The surface this binder covers is made of target helices rich in lysine and arginine, together with neighbouring loops that mix nonpolar and charged side chains. It belongs to an N-acyl amino acid synthase FeeM domain-containing protein from Photobacterium.

The target sequence: MNNETPLQYQRLSNHICLTEEDKLIAYNIRYQAYTSVGYIEQNDQELFSDFFDGKPNNITFLLKENDEPVATIRASILHRQHCWVDIPCKAGFEPEFAELEKQYDTIIEMGRLAVIPEKRGVEALAPLALFSCAYFALEKLGKTALVCAAGKKHKRFYERLGMTSQCGFAPRPNAAIDLTLMAKTCCLDTFIEKNHLDEATVRRLIPTLDEELLNQLLPMSQQQIA

The starting design, an 84-residue minibinder: SKFLENVSKFVIELIAEFLQDYSGDDEVKEEIISYIENDDAEKLKELIKKILEEQGLKEELKLLNESKDMEEFFKKLFYELSFP

Co-folded model of the target and the binder:
Amino acid sequence: MNNETPLQYQRLSNHICLTEEDKLIAYNIRYQAYTSVGYIEQNDQELFSDFFDGKPNNITFLLKENDEPVATIRASILHRQHCWVDIPCKAGFEPEFAELEKQYDTIIEMGRLAVIPEKRGVEALAPLALFSCAYFALEKLGKTALVCAAGKKHKRFYERLGMTSQCGFAPRPNAAIDLTLMAKTCCLDTFIEKNHLDEATVRRLIPTLDEELLNQLLPMSQQQIA
Amino acid sequence: SKFLENVSKFVIELIAEFLQDYSGDDEVKEEIISYIENDDAEKLKELIKKILEEQGLKEELKLLNESKDMEEFFKKLFYELSFP
């Protein structure tokens, strides 16, 4: 941190979308952001969601400023002991995932980052959303890697967050641009130190994972051994 | 710097590194930082425009031309570079 007091940090809170109402708010934020930049066409429902939003290993978050939703991100969770073998980017990076799965209990993909157009340029939102996913994974799911698929324009952003490229840029399934896989070990203390963050503020912004959600993310594994 | 006072060091360095990567010139980041430290918005804009034109970065060049000042440009470009 450059000694400036972040004006927006004291106004922020980060929430897990637990209800359909919460999820619809997140899908509307995606709609606003993505139509504003031409990624998707307008639609009558004013929502954007995809196949993975309906899967239990995908958790969506809302970042609020003064209780007004302003941003959203999705964590897609691959855990070695689950039946779930798919998250959005895995198909494009199977060799890299094979290596990560040797080292980590859990791999979390960060995706569907969206900020409402009125808040474009708010520099703190993306790092804080990424951090929430990291803390969530580190507390409950074992040794965890954070991953994201990134184009050439975005590589430096992820490198400044402490991530490193796992491969070269190449065409990937269902992607319009060449992508690499960015990855890092989830570590809250390292993230705070390297980004010069105020620990109390960061810990306040990490949402609490309750037992019901944890049980959803770690389903019964006994049936699948047979 | 005075003309980027509302742009954090994180954003400035990210954009400088982006431009250096595309230019292929190891001196670009230092040159950008120098112009910012010396409050030389005119030279900074000239350098960035040259890089964007030479590298065919049409969307970023359009963004530069449509921005009212360098602060607006840096904030809007940051959104594009951070938004996956």
């Amino acid at each position: 941190m450059n000694n400036e007091t972040p004006l927006q940090y004291q106004r922020l809170s980060n929430h897990i979308c637990l209800t359909e109402e919460d999820k619809l708010i997140a899908y509307n934020i995606r709609y606003q952001a993505y139509t504003s930049v031409g990624y998707i066409e307008q639609n009558d429902q004013e929502l954007f969601s995809d196949f993975f939003d309906g899967k239990p290993n995908n958790i969506t978050f809302l970042l609020k400023e003064n209780d007004e939703p302003v941003a959203t991100i999705r964590a897609s969770i691959l855990h070695r002991q689950h039946c779930w073998v798919d998250i959005p980017c895995k198909a494009g990076f199977e060799p890299e995932f094979a290596e990560l799965e040797k080292q980590y209990d859990t791999i979390i993909e960060m995706g569907r980052l969206a900020v409402i157009p009125e808040k474009r340029g708010v520099e703190a939102l993306a790092p804080l959303a990424l951090f929430s996913c990291a803390y969530f994974a580190l507390e409950k799911l074992g040794k965890t890697a954070l991953v994201c698929a990134a184009g050439k324009k975005h590589k430096r952003f992820y490198e400044r967050l402490g991530m490193t490229s796992q491969c070269g840029f190449a065409p990937r399934p269902n992607a319009a641009i060449d992508l690499t896989l960015m990855a890092k070990t989830c570590c809250l203390d390292t993230f705070i130190e390297k980004n010069h963050l105020d620990e109390a503020t960061v810990r306040r912004l990490i949402p609490t994972l309750d037992e019901e959600l944890l049980n959803q993310l770690l389903p019964m594994s006994q049936q699948q051994i047979a | 710097s005075k003309f980027l006072e509302n742009v954090s060091k994180f954003v400035i360095e990210l954009i400088a590194e982006f431009l250096q990567d595309y230019s292929g010139d190891d001196e670009v980041k230092e040159e950008i930082i120098s112009y910012i430290e010396n409050d030389d918005a005119e030279k900074l804009k000239e350098l960035i425009k040259k890089i964007l034109e030479e590298q065919g970065l049409k969307e970023e060049l359009k963004l530069l031309n449509e921005s009212k000042d360098m602060e607006e440009f840096f904030k809007k470009l940051f959104y594009e570079l951070s938004f996956p």

All structures and binding effects here are computed, not measured. At the start, the binder's helix 1 lies against target R156, F157 and R160, while its helix 5 and tail reach toward target L113, R120 and K153. Each trial makes replacements in the current lead, the best binder so far.

## Trial 1

Q: Good or bad for binding: E to R at position 13, with Y to N at position 22?

A: Bad, by prediction. Binder E13 formed a salt bridge with target R160, and binder Y22 rested on target K152. The variant cannot be placed reliably, so repulsion between the arginines is only a plausible cause.

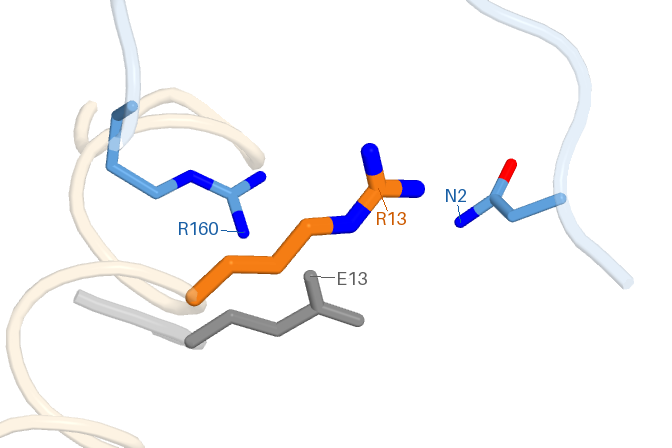
E to R at position 13 near target N2 and R160, with the old side chain gray, the new one orange and target residues blue. Here and below, any dashes link polar atoms that lie close in one sampled model; some don't hold up in repeat predictions, and the text doesn't count them.

## Trial 2

Q: Does E to Y at position 17, with Y to Q at position 79, weaken or strengthen binding?

A: It weakens predicted binding, and no dependable pose emerges. The replacements remove an acid paired with target R160 and a ring lying against target R120; either loss could be responsible.

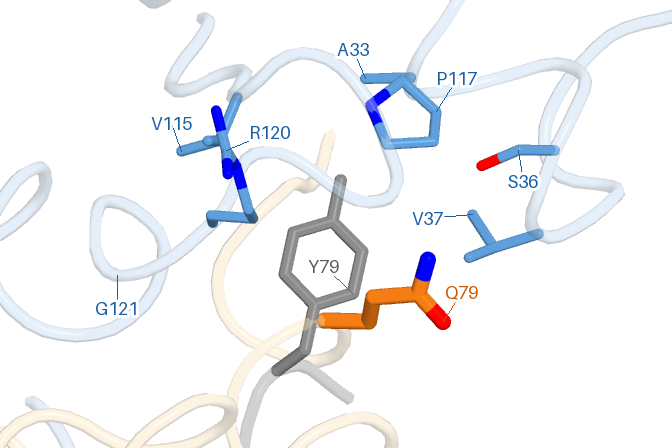
Y to Q at position 79, with target A33, V37, V115 and R120.

## Trial 3

Q: Suppose E to Y at position 59 arrives with S to T at position 82. What happens to binding?

A: Predicted binding increases, and this becomes the current lead. Binder S82 only grazed target H154 and F157, whereas threonine, with its extra methyl group, settles against that phenylalanine. Position 59 makes no lasting contact either way, though neighbouring binder E60 now meets target K153. Neither replacement can take sole credit.

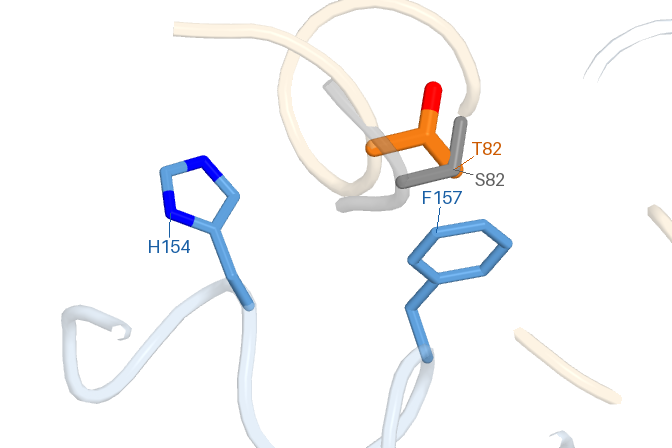
S to T at position 82, with target H154 and F157.

## Trial 4

Q: Does L to W at position 14, with L to E at position 81, reduce affinity?

A: Yes, predicted affinity drops sharply. Binder L14 nestled among target R156, F157 and R160. Tryptophan may be too bulky there, and a charge may suit position 81 poorly, but there is no trustworthy pose to check either idea.

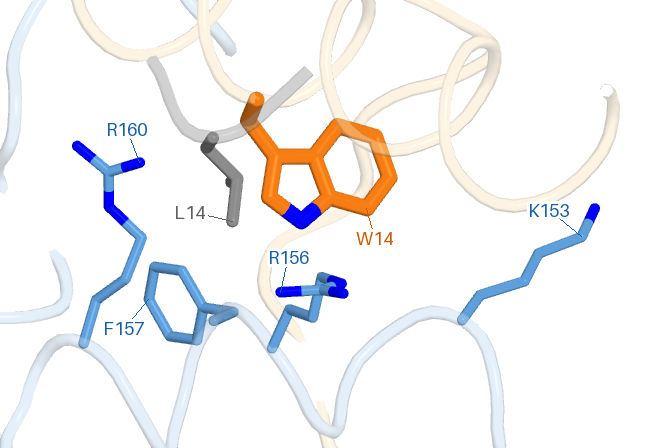
L to W at position 14, with target K153, R156, F157 and R160.

## Trial 5

Q: Would V to A at position 11 be worth keeping?

A: Yes, modelled binding improves, and it joins the current lead. Neither residue holds a steady target contact in this comparison. Elsewhere, the backbone of binder P84 gains a hydrogen bond to target Y39, so the benefit may be indirect.

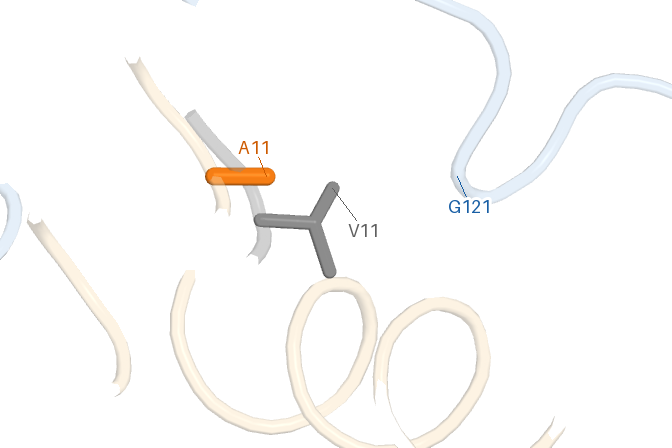
V to A at position 11, with target G121.

## Trial 6

Q: Is L to Y at position 57 good or bad for binding?

A: Bad, as computed. Neither side chain in this binder loop engages the target, so local contacts offer no explanation. Farther off, binder F18 and F83 lose their packing against target K153 and A114, respectively.

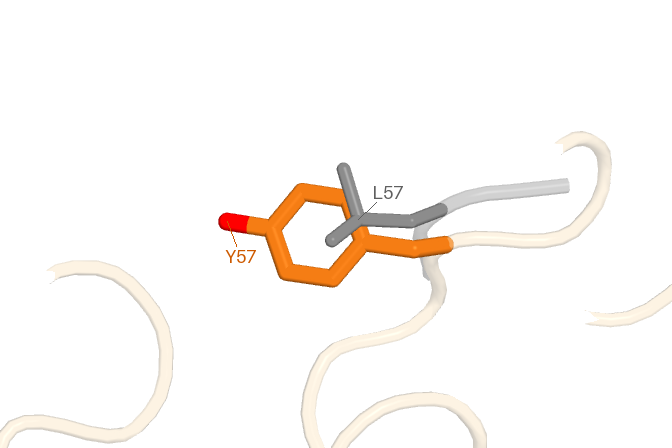
L to Y at position 57, with no target residue near enough to draw.

## Trial 7

Q: Does Y to F at position 79 weaken or strengthen binding?

A: It is predicted to weaken it. Binder Y79, in helix 5, hydrogen-bonded to the backbone of target A33 and lay against target V37 and R120. Phenylalanine keeps only the arginine contact, suggesting that the hydroxyl helps seat the ring.

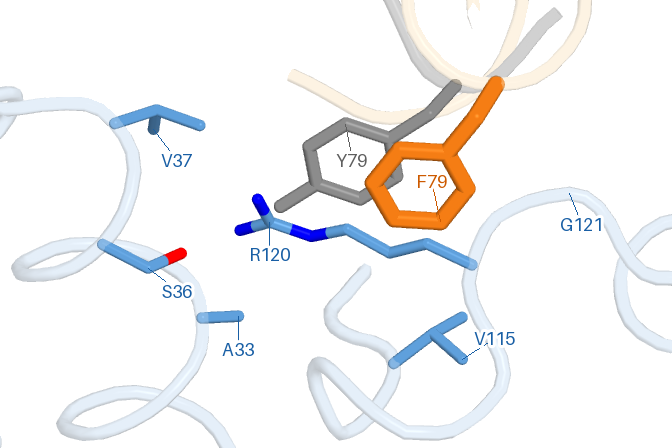
Y to F at position 79, with target A33, V37 and R120.

## Trial 8

Q: What happens to binding with L to A at position 14 and F to I at position 78?

A: Predicted binding falls steeply, leaving no reliable pose. In the current lead, F78 only brushes target G121 and E123, while binder L14 is well packed around target F157. Shrinking the leucine is the likelier cause, though it is not tested alone.

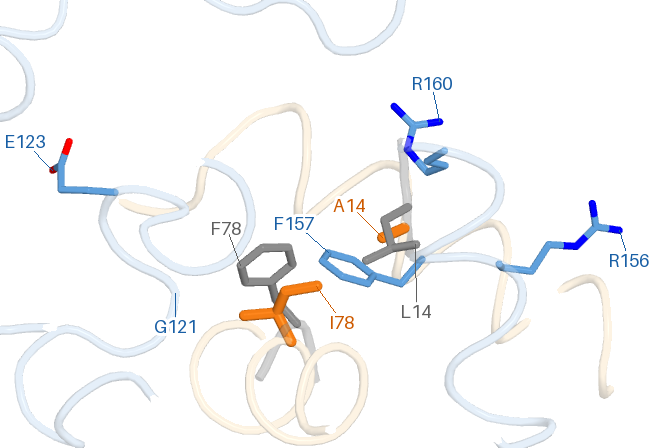
L to A at position 14 and F to I at position 78, with target G121, E123, R156, F157 and R160.

## Trial 9

Q: Does T to L at position 82 reduce affinity?

A: Yes, it lowers computed affinity. Leucine keeps target F157 and also reaches target A126, but binder K9, F10 and E13 lose contacts at target N195 and H196. A longer side chain in helix 5 may nudge helix 1 out of place.

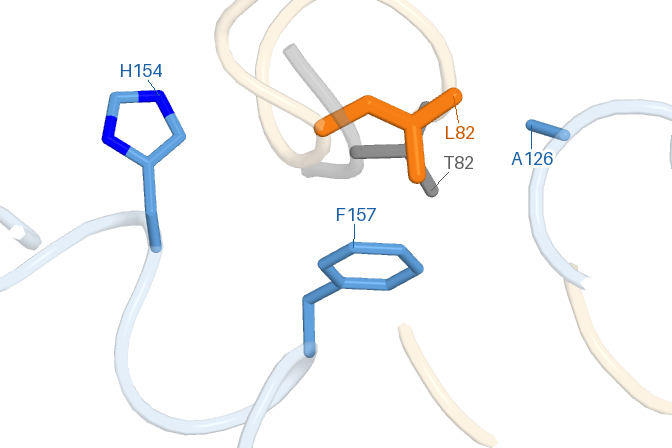
T to L at position 82, with target A126, H154 and F157.

## Trial 10

Q: If E to Q at position 60 were adopted, would it be worth keeping?

A: No, predicted binding declines. Binder E60, in helix 4, formed a salt bridge with target K153, while glutamine, similar in size but neutral, finds no stable partner. Binder E80 pairs with that lysine instead, apparently without making up the loss.

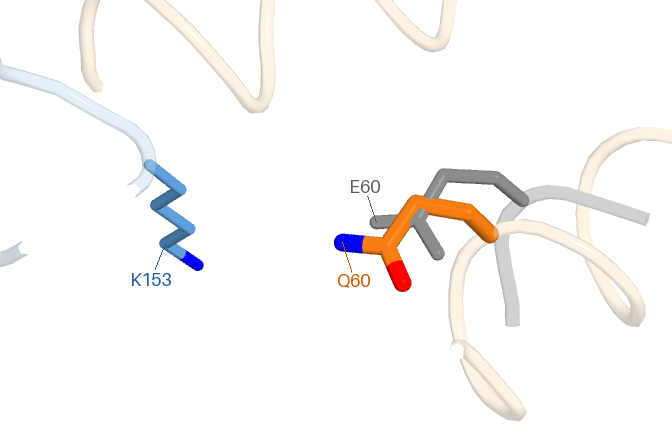
E to Q at position 60, with target K153.

## Trial 11

Q: Good or bad for binding: E to D at position 17?

A: Bad, in the prediction. Aspartate still touches target R156 and pairs with target R160, but binder K9, F10 and E13 lose contacts at target N195 and H196. The shorter acid may keep its salt bridge only by tugging on helix 1.

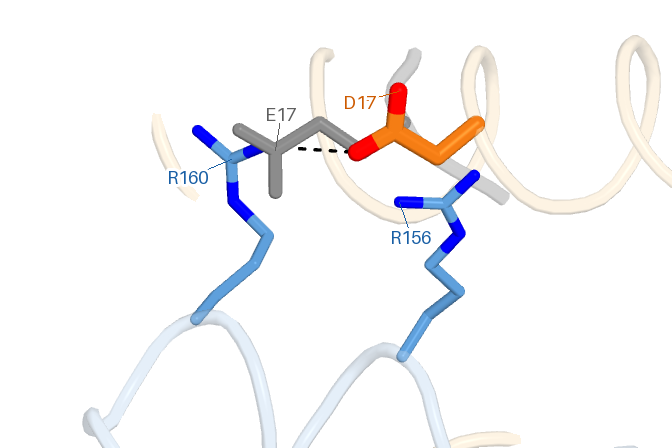
E to D at position 17, with target R156 and R160.

## Trial 12

Q: Does Y to F at position 22, with Y to E at position 79, weaken or strengthen binding?

A: It greatly weakens modelled binding. Binder F22 still rests on target K152. Binder E79 gains a salt bridge with target R120 but gives up target A33 and V37, and the binder's tail loses target A114 and Y39. A charge pair seems a poor substitute for this tyrosine, though position 22 may contribute.

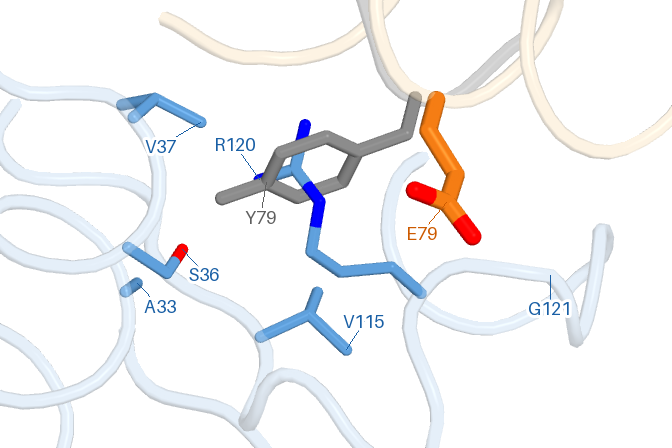
Y to E at position 79, with target A33, V37 and R120.

## Trial 13

Q: Take Y to H at position 22 and F to G at position 83. What happens to binding?

A: Computed binding decreases, and the binder shifts. Binder H22 lets go of target K152. Binder G83 keeps a backbone hydrogen bond to target H154, but has no side chain to replace the ring's packing against target Y34, L113, A114 and V115. Either loss could matter.

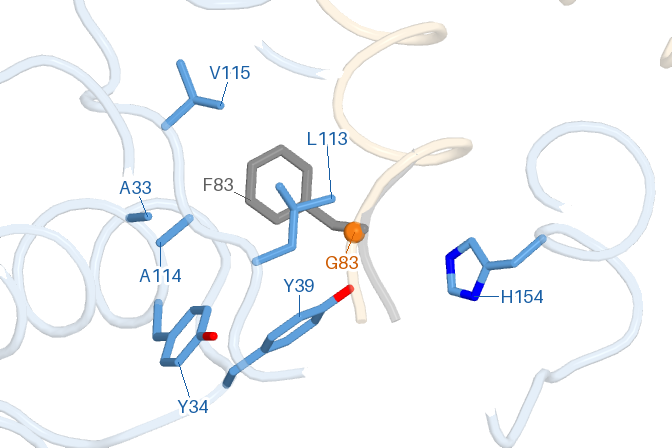
F to G at position 83, with target Y34, L113, A114, V115 and H154.

## Trial 14

Q: Does E to L at position 71, with L to V at position 81, reduce affinity?

A: Yes, expected affinity drops. Binder position 71 still makes no steady contact, and position 81 still skims target K153, H154 and F157, which explains little. The binder's tail does lose contact with target A114 and Y39.

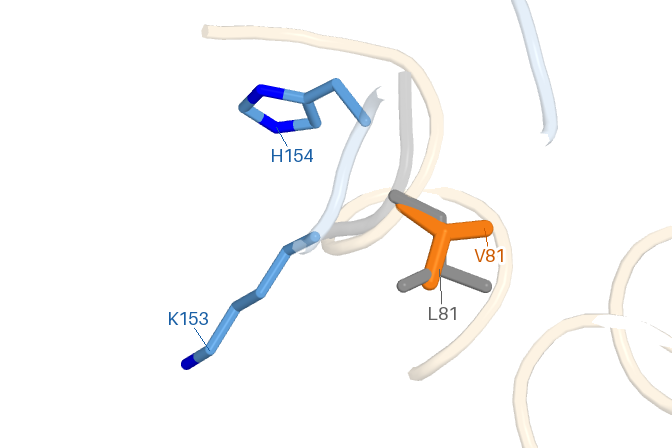
L to V at position 81, with target K153 and H154.

## Trial 15

Q: Would E to R at position 13, with E to D at position 17, be worth keeping?

A: No, predicted binding declines severely. Binder E13 paired with target R160 and hydrogen-bonded to target H196; arginine loses these interactions and sets positive charge beside positive charge. The aspartate alone cost less in trial 11, which points to position 13 for the added harm.

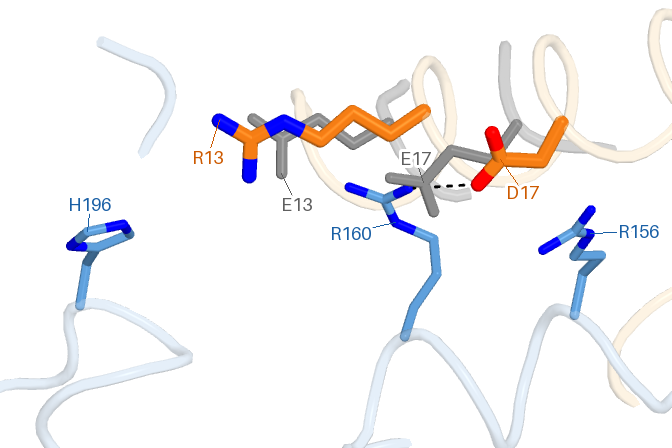
E to R at position 13 and E to D at position 17, with target R156, R160 and H196.

## Trial 16

Q: Does E to S at position 17 weaken or strengthen binding?

A: It weakens predicted binding by a wide margin. Serine still touches target R156, but target R160 loses its salt bridges to binder positions 17 and 13 alike. Aspartate kept the charge and did less harm, so charge seems to matter most here, with length also counting.

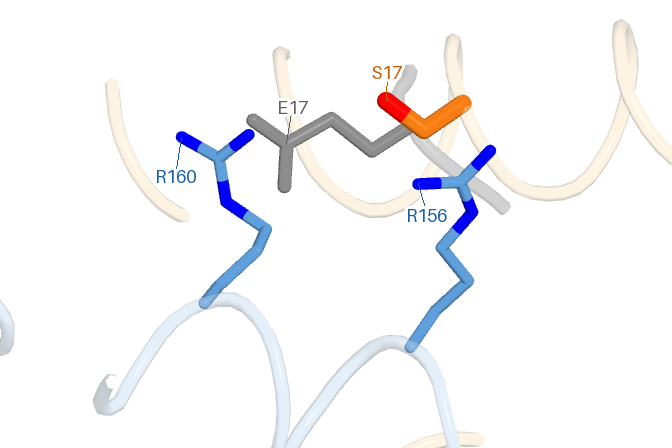
E to S at position 17, with target R156 and R160.

## Trial 17

Q: Suppose F to S at position 78 comes with F to V at position 83. What happens to binding?

A: Modelled binding increases, and this becomes the current lead. Where binder F78 hardly met the target, serine hydrogen-bonds to the backbone of target A124. Binder V83 gives up several of the ring's contacts, but keeps target V115 and adds target P127. Binder S8 also gains hydrogen bonds to target E123. Smaller side chains may fit this region more closely, though their separate contributions are unknown.

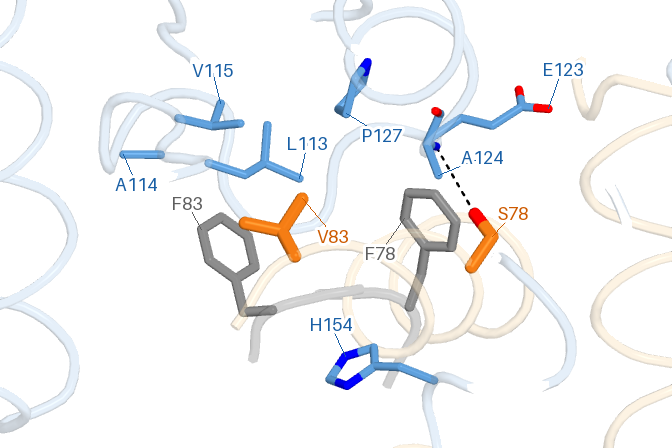
F to S at position 78 and F to V at position 83, with target V115, E123, A124 and P127.

## Trial 18

Q: Does L to Y at position 57, with K to D at position 76, reduce affinity?

A: Yes, predicted affinity falls a long way. Binder K76 lay against target G121; aspartate instead pairs with target R120. The binder moves, its S8 losing target E123 and its K9 losing target H196. The new salt bridge may favor a poorer placement, but binder Y57, with no steady contact, already hurt on its own in trial 6.

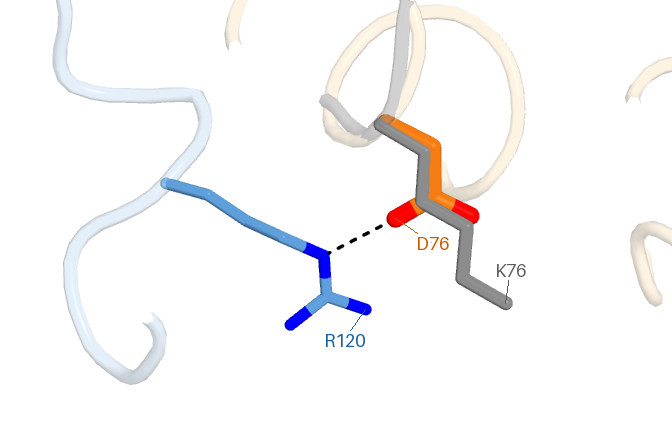
K to D at position 76 near target R120, with the old binder laid onto the new pose.

## What this target wants

The best design comes from trial 17 and is predicted to bind far better than the start. It carries V to A at position 11, E to Y at position 59, F to S at position 78, S to T at position 82 and F to V at position 83.

Its sequence: SKFLENVSKFAIELIAEFLQDYSGDDEVKEEIISYIENDDAEKLKELIKKILEEQGLKYELKLLNESKDMEEFFKKLSYELTVP

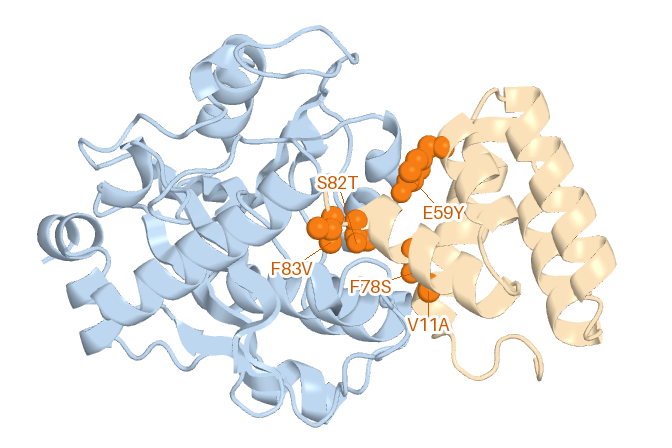
The final complex, with the target pale blue, the binder pale orange and side chains that differ from the start as orange spheres.

The predictions favor acids facing the target's basic residues: glutamates at binder positions 13 and 17 for target R160, and at 60 for target K153. Alongside them, binder F10, L14 and T82 pack around target F157. Leucine appears the best fit tried at 14 and threonine at 82, though much of that evidence comes from paired replacements.

Toward the target's loops, they favor tyrosine at binder position 79 against target R120, and a small hydrogen-bonding side chain at 78 together with a compact nonpolar one at 83.

They disfavor a positive charge at binder position 13, a shorter or neutral residue at 17, a neutral amide at 60 and tyrosine at 57. They also warn against gaining a local contact at the expense of helix 1's hold near target H196.